# Fitting a nanobody to a PaaI family thioesterase

How can a binder cover a surface that mixes nonpolar side chains with charges and exposed backbone? Burying a greasy group is usually favorable, but a polar group stripped of water needs a new partner. That is the problem posed by this site on a PaaI family thioesterase from a Syntrophomonadaceae bacterium. All structures and outcomes here come from prediction rather than measurement.

Target sequence: MSAKGKDVKEAFLQALGEWPQCSLFMQSRMISALPEEGSMTISFPVLNTYANPAGSMQAGFYSAAFDNVFGPLCYMATGTPHSVAINLNTEYHRPAFPGDELTITARVVQSGRRKVFMTAKAYNQHDKLVATSSCNYLLLNHNN

Starting nanobody: EVQLVESGGGLVQAGGSLRLSCVASGITFNNGWTAWYRQPPGNERDWVATIIRDVTAYADSVKGRFTVSRDNAKNTLYLQMNSLEPEDTATYYCWDLGNLIWGQGTLVTVSS

Computed backbone of the complex, before any changes:
């Protein structure tokens, strides 16, 4: 039996405590945490400093935004901030521009003793798909 | 192989208490999001209580009456339910996000 689940962002934020500096730099804003779906949604403004010479958001900043959702999601799933990304794969489907708002929903796809595989989608303020990403995180403090 | 098994449900009169257990086998609980949910008859599954690391949180409807805890040495999640009300009647499930697994459920019936 599957349901959407209760948004528990307030309980999660209490457990998280302080946001890491990279999340604050990108002005992360928690939208929802849905542990029953294994998902978390965070929004980010596209800042002027992200622009490439063509005026659109540089490819690397998409990956940074995705990683700022994968990190908290992995923490929710495992209870530890001690993890590292093994890979971070991002595909770009639509340009984003300074002044846009990106809403990223990430989901835990598979979780094991030492690795967490996650995927995510980024939508702009017009509900258009901008980018997708996948990653594996390795848990550093797991002794198995 | 890998499962969560709830127990401790049953019939209890209003004002009574029950302690539910959720035992993991084939996996171990970590410090991630681990929670109790309940599904009242004819209704959707609803969040009850959670523990992540050492932080607990509760739905408003159970705050002050229910206590969640986790004993990692026994690989068990607990829900202590006090001052039970008929509205607490539901099938209670445990959920472990770290392993993406639900338990089978245990029925709690609170009579007036």
């Amino acid at each position: 039996m599957s349901a959407k689940g209760k948004d528990v962002k307030e309980a999660f934020l209490q457990a998280l405590g302080e946001w890491p500096q990279c999340s604050l730099f990108m002005q992360s804003r928690m939208i929802s945490a849905l542990p029953e779906e294994g998902s978390m949604t965070i929004s980010f403004p596209v800042l002027n400093t992200y622009a490439n010479p063509a005026g659109s958001m540089q490819a690397g900043f998409y990956s940074a935004a995705f990683d700022n959702v994968f990190g908290p999601l992995c923490y929710m799933a495992t209870g530890t901030p001690h993890s590292v990304a093994i890979n971070l794969n991002t595909e770009y489907h639509r340009p984003a521009f300074p002044g846009d708002e990106l809403t990223i929903t990430a989901r835990v796809v598979q979780s094991g003793r030492r690795k967490v595989f996650m995927t995510a989608k980024a939508y702009n303020q017009h509900d258009k798909l901008v980018a997708t990403s996948s990653c594996n995180y390795l848990l550093l403090n797991h002794n198995n | 192989e890998v499962q969560l098994v709830e127990s401790g449900g049953g019939l209890v009169q209003a004002g009574g208490s029950l302690r539910l257990s959720c035992v993991a086998s084939g996996i171990t609980f970590n410090n991630g999001w681990t929670a109790w949910y309940r599904q009242p008859p004819g209704n959707e599954r609803d969040w009850v209580a959670t523990i992540i690391r050492d932080v607990t949180a509760y739905a408003d409807s159970v705050k002050g009456r229910f206590t969640v805890s986790r004993d990692n040495a026994k690989n068990t999640l607990y829900l202590q339910m006090n001052s039970l009300e008929p509205e607490d009647t539901a099938t209670y499930y445990c959920w472990d996000l770290g392993n993406l697994i639900w338990g089978q459920g245990t029925l709690v019936t609170v009579s007036s």

Residues are numbered sequentially along each chain, not by an antibody scheme. Each mutant is made from the current lead, initially the starting nanobody.

## 1. G98M

Following G98M in CDR3, how does the binder compare with the current lead?

Result: It is predicted to bind better and becomes the current lead. Glycine offers only a backbone hydrogen bond to target S111. Methionine keeps it and rests against target A77, T78 and S111, probably filling unused space. Nearby, binder L97 gains contact with target G38, while binder L100 leaves target Q110.

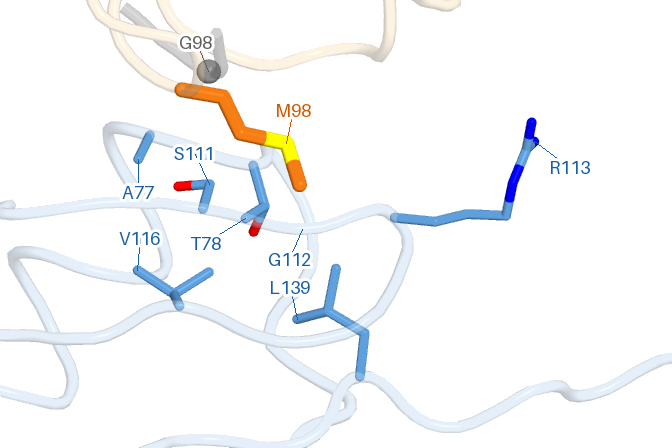
G98M, with the old residue gray, the new orange, and target residues including A77, T78 and S111 blue. Each close-up shows one of several predicted models, with close polar atoms joined by dashes; a bond that most other predictions lack is treated as absent in the text.

## 2. L97I

Does the L97I mutant, also in CDR3, lose affinity?

Result: Yes, predicted affinity falls sharply. Leucine nestles among target P35, G38, M76 and A77, whereas the mutant cannot be placed reliably. Isoleucine is similarly greasy but branches nearer the backbone, suggesting that shape matters here.

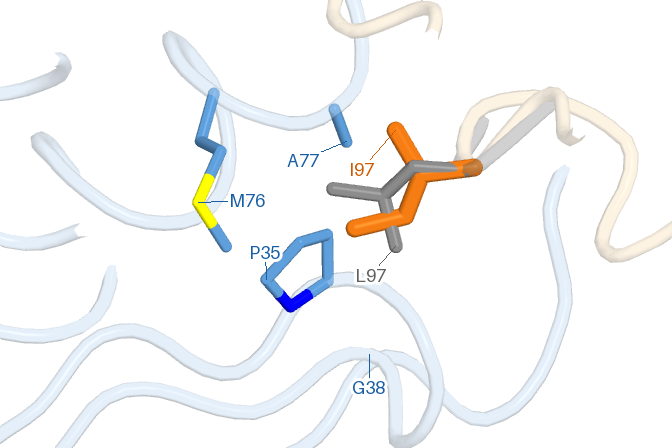
L97I beside target P35, G38, M76 and A77.

## 3. L100K

Would L100K in CDR3 strengthen the binder's grip?

Result: No, the modelled grip weakens greatly. Lysine trades leucine's packing against target V108 and V109 for a hydrogen bond to the V108 backbone. Binder L97 and M98 also lose touch with target G38 and A77, respectively. The bond apparently cannot repay the lost packing.

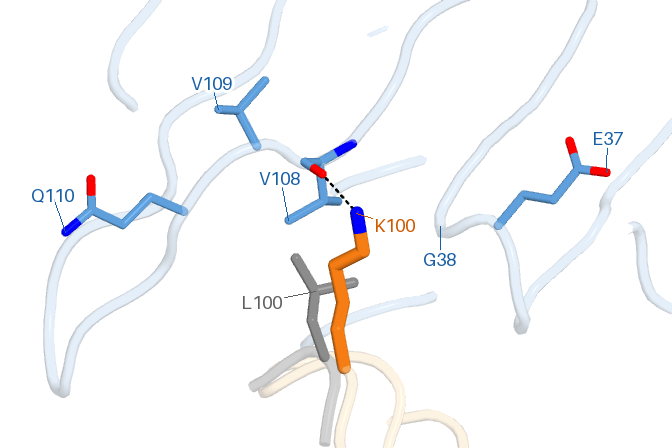
L100K near target V108, V109 and Q110.

## 4. R53N+L97Q

What happens to binding with R53N+L97Q, spanning CDR2 and CDR3?

Result: Predicted binding deteriorates badly. In the current lead, R53 hydrogen-bonds to target Y75 and the G79 backbone, and L97 occupies a nonpolar patch. The mutant has no dependable bound arrangement. Shortening the first side chain or making the second polar could each be responsible.

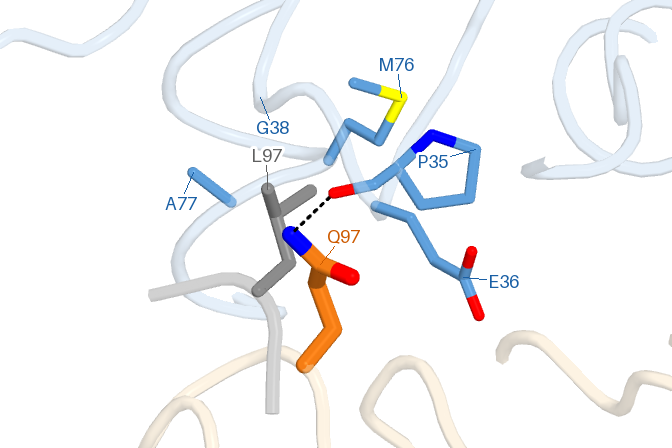
L97Q near target P35, G38, M76 and A77.

## 5. V55T

With V55T in CDR2, how does the binder compare with the current lead?

Result: It is predicted to bind comparably, and valine stays. Threonine has a similar shape and touches the same target residues, Q14 and A15, so its hydroxyl seems tolerated without adding anything.

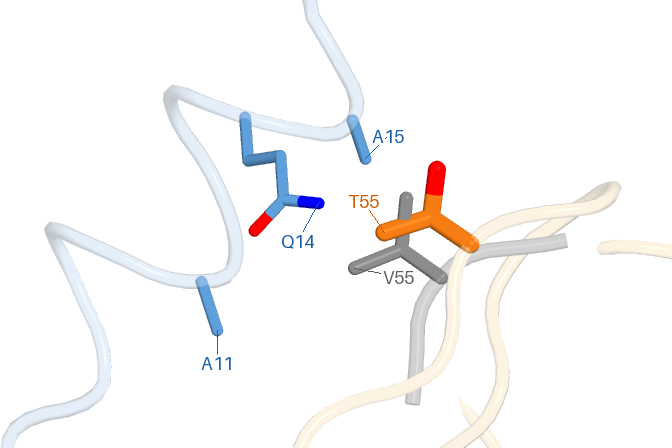
V55T beside target A11, Q14 and A15.

## 6. I52W+L97M

Does the I52W+L97M mutant lose affinity?

Result: No, it gains predicted affinity, and both edits carry forward. In CDR2, tryptophan retains isoleucine's contacts with target A15 and M76, adds F12, Y75 and G79, and hydrogen-bonds to the backbone of Y75 and M76. Binder M97 keeps leucine's partners. Binder W33 and V55 lose contact with target A11 and Q14, respectively. Tryptophan's broad ring is a tempting explanation, but this mutant cannot separate the edits.

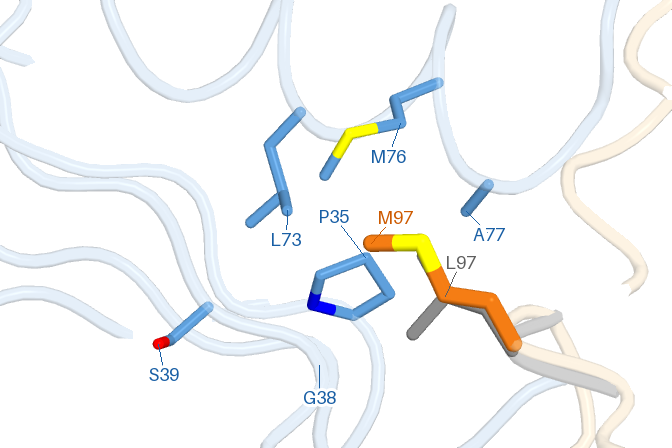
L97M among target residues including P35, G38, M76 and A77.

## 7. W95D

Would W95D in CDR3 tighten the binder's hold?

Result: No, the predicted hold is far weaker. Tryptophan lies against target P35 and E36 and hydrogen-bonds to the P35 backbone; with aspartate, no convincing complex emerges. Losing the ring and its hydrogen-bond donor probably hurts, as may a negative charge near target E36.

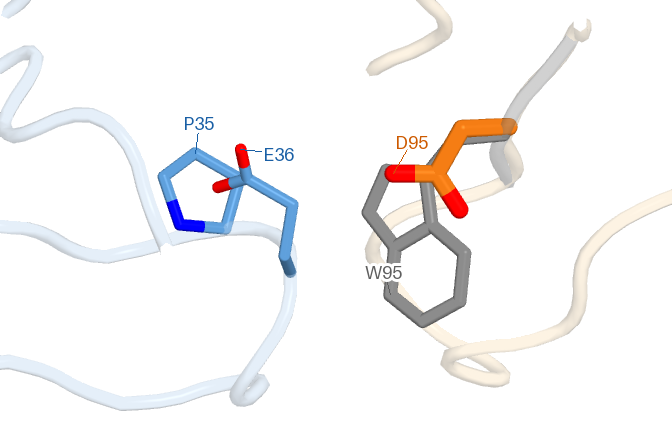
W95D laid onto the earlier design's pose, beside target P35 and E36.

## 8. M98F

What happens when the binder carries M98F?

Result: Binding is expected to stay level, so methionine remains. Phenylalanine preserves the existing interactions and also reaches target V116 and L139. Touching more of the target does not necessarily make a better design.

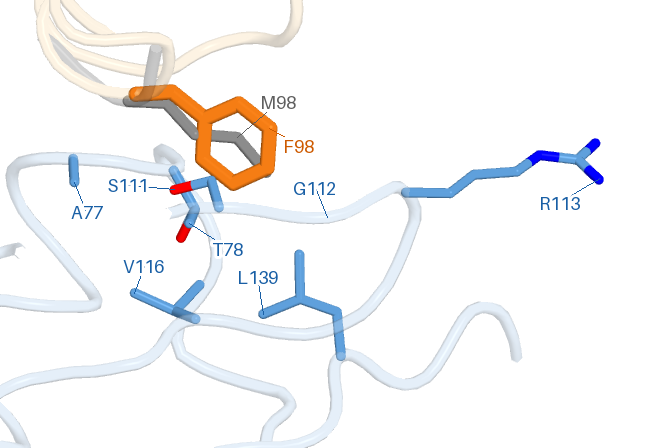
M98F near target A77, T78, S111, V116 and L139.

## 9. R53D

Following R53D, how does binding compare with that of the current lead?

Result: It is predicted to be much worse. Arginine lies along target Y75 and G79 and hydrogen-bonds to the G79 backbone. Aspartate makes no lasting contact, plausibly because it is short and its side chain cannot donate that bond. Binder M98 also loses target A77.

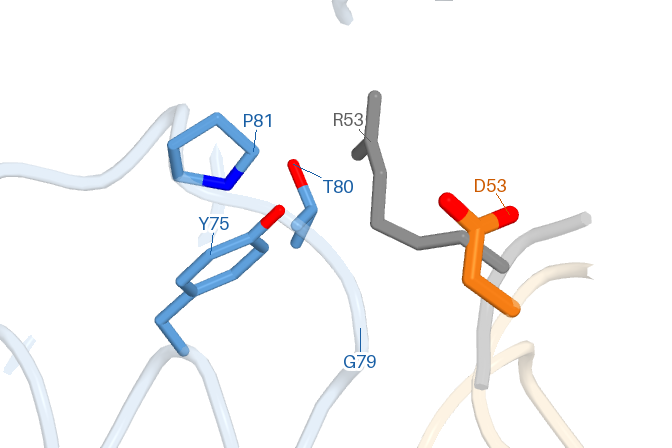
R53D near target Y75, G79, T80 and P81.

## 10. W33F

Does W33F in CDR1 cost affinity?

Result: No, computed affinity is preserved, though the edit is not kept. Both residues touch target V8, P35 and M76 and form a backbone-to-backbone hydrogen bond with M76. The smaller ring appears sufficient.

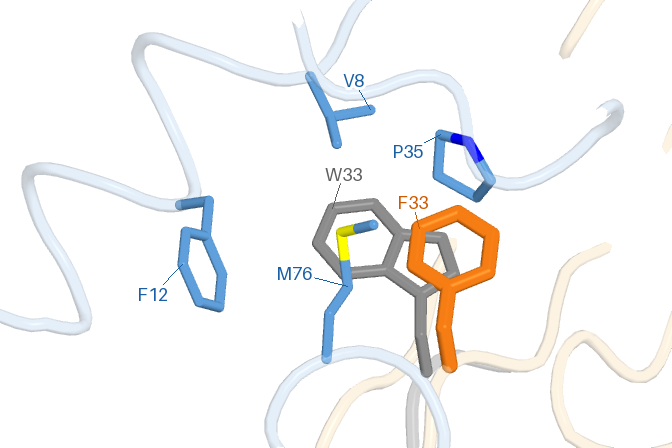
W33F beside target V8, F12, P35 and M76.

## 11. W33Y

Would W33Y strengthen the grip?

Result: Yes, it strengthens predicted binding and joins the current lead. Tyrosine keeps target P35, M76 and the backbone bond but loses V8, while binder framework residue W102 gains target A3. Since phenylalanine brings no gain, the hydroxyl may matter, although the contacts do not show how.

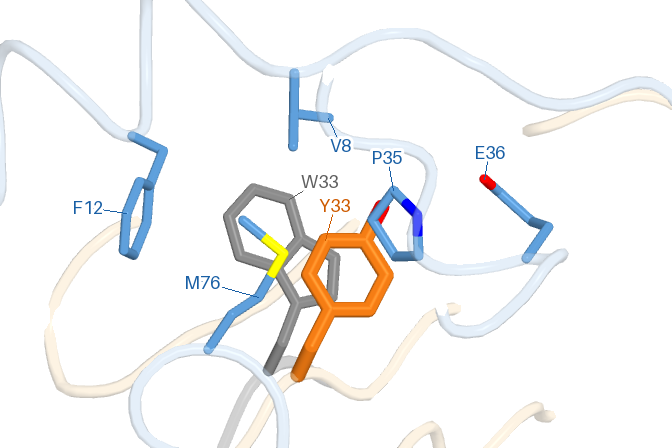
W33Y near target V8, P35, E36 and M76.

## 12. W52T

What does W52T do to binding?

Result: Modelled binding deteriorates severely, leaving the binder's placement uncertain. Threonine is probably too small to replace a ring that spans target F12, A15, Y75, M76 and G79 while bonding to the backbone.

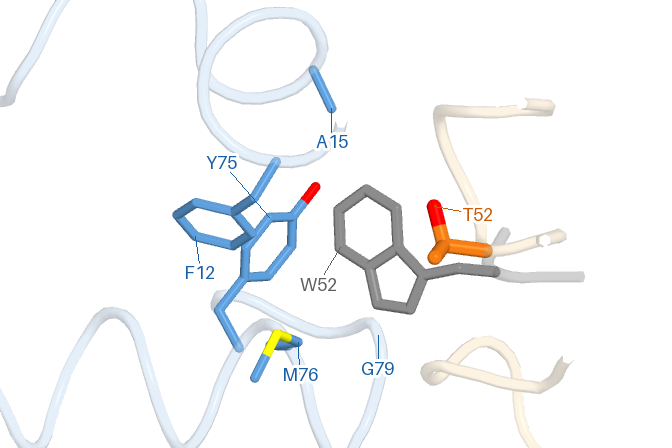
W52T among target F12, A15, Y75, M76 and G79.

## 13. M97A

How does the M97A mutant compare with the current lead?

Result: It is predicted to bind far worse, and no trustworthy bound structure results. Alanine's methyl group presumably leaves a gap where methionine meets target P35, G38, M76 and A77.

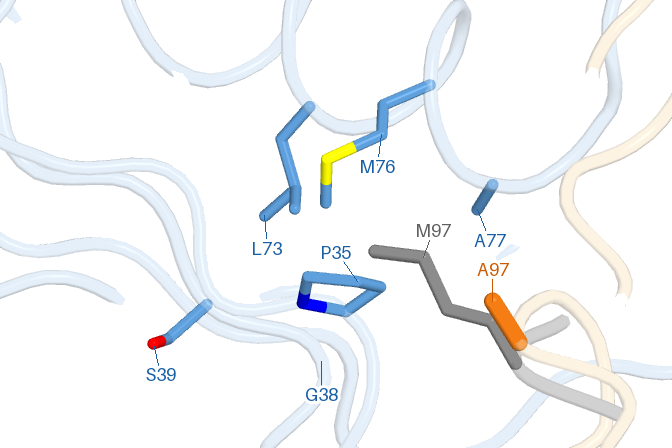
M97A near target P35, G38, M76 and A77.

## 14. G32T

Does the binder lose affinity with G32T in CDR1?

Result: Yes, predicted affinity drops. Threonine keeps glycine's backbone bond to target T78 and adds packing there. However, the backbone bond from binder Y33 shifts from target M76 to A77, and binder W52 and W95 lose their bonds to the target backbone at Y75 and P35, respectively. The added side chain seems to nudge the interface out of alignment.

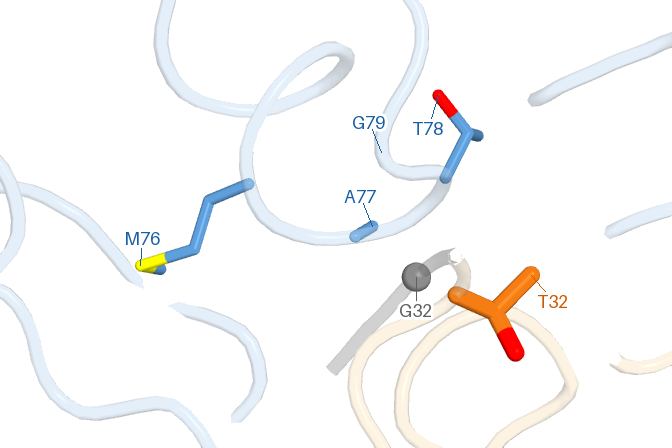
G32T beside target M76, A77, T78 and G79.

## 15. M97L+M98G

Would M97L+M98G, restoring the starting CDR3, strengthen binding?

Result: No, predicted binding weakens greatly. Leucine misses target G38, and glycine keeps its backbone bond to target S111 but gives up packing against A77, T78 and S111. This agrees with the first mutant, though the loss cannot be assigned to either edit alone.

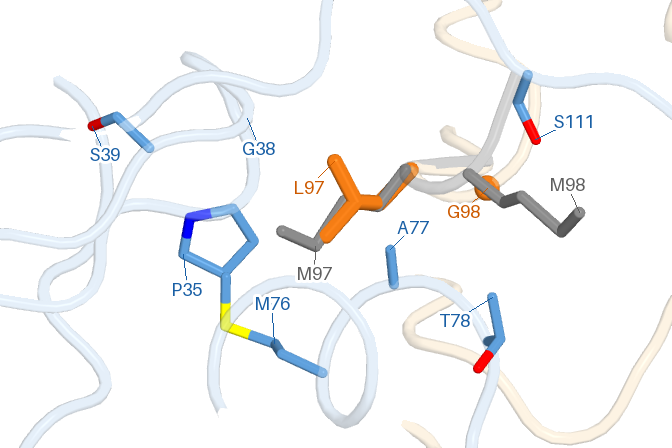
M97L+M98G near target P35, G38, A77, T78 and S111.

## 16. L100T

What happens to binding with L100T?

Result: It is expected to deteriorate, so leucine stays. Threonine still touches target V108 but no longer V109. As with lysine, a more polar replacement seems to cover these valines poorly.

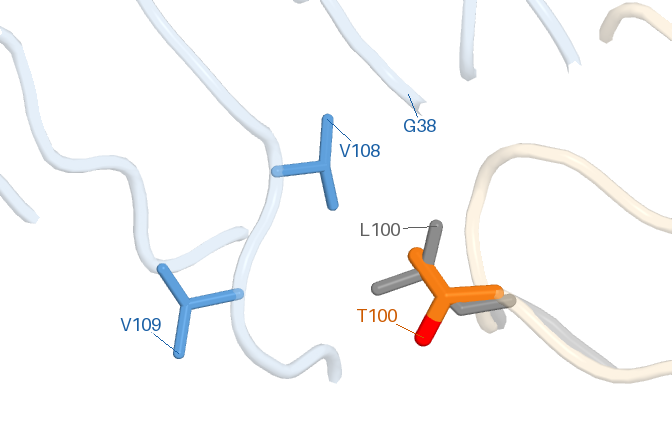
L100T beside target G38, V108 and V109.

## What this target wants

The best design carries W33Y+I52W+L97M+G98M. Its interface is modelled with confidence, and it is predicted to bind far better than the starting nanobody.

Final sequence: EVQLVESGGGLVQAGGSLRLSCVASGITFNNGYTAWYRQPPGNERDWVATIWRDVTAYADSVKGRFTVSRDNAKNTLYLQMNSLEPEDTATYYCWDMMNLIWGQGTLVTVSS

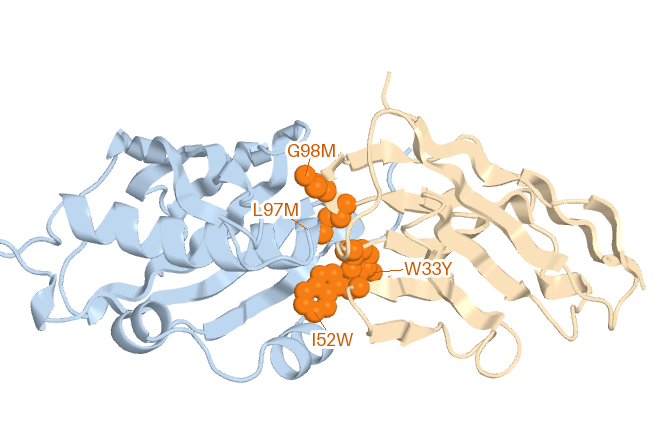
The final complex, with the target pale blue, the binder pale orange, and side chains that differ from the start as orange spheres.

The predictions favor a binder that follows the target backbone from Y75 to G79 with hydrogen bonds and surrounds them with well-fitted packing. In CDR1, that means glycine at 32 and an aromatic ring at 33, preferably tyrosine. In CDR2, it means a broad tryptophan at 52 and a long hydrogen-bond donor, arginine, at 53; position 55 accepts valine or threonine.

In CDR3, they favor tryptophan at 95 against target P35 and E36, methionine or possibly leucine at 97, methionine or phenylalanine at 98, and leucine at 100 over the target's valines. They argue against aspartate at 53 or 95, threonine at 32 or 52, isoleucine or alanine at 97, glycine at 98, and polar replacements at 100.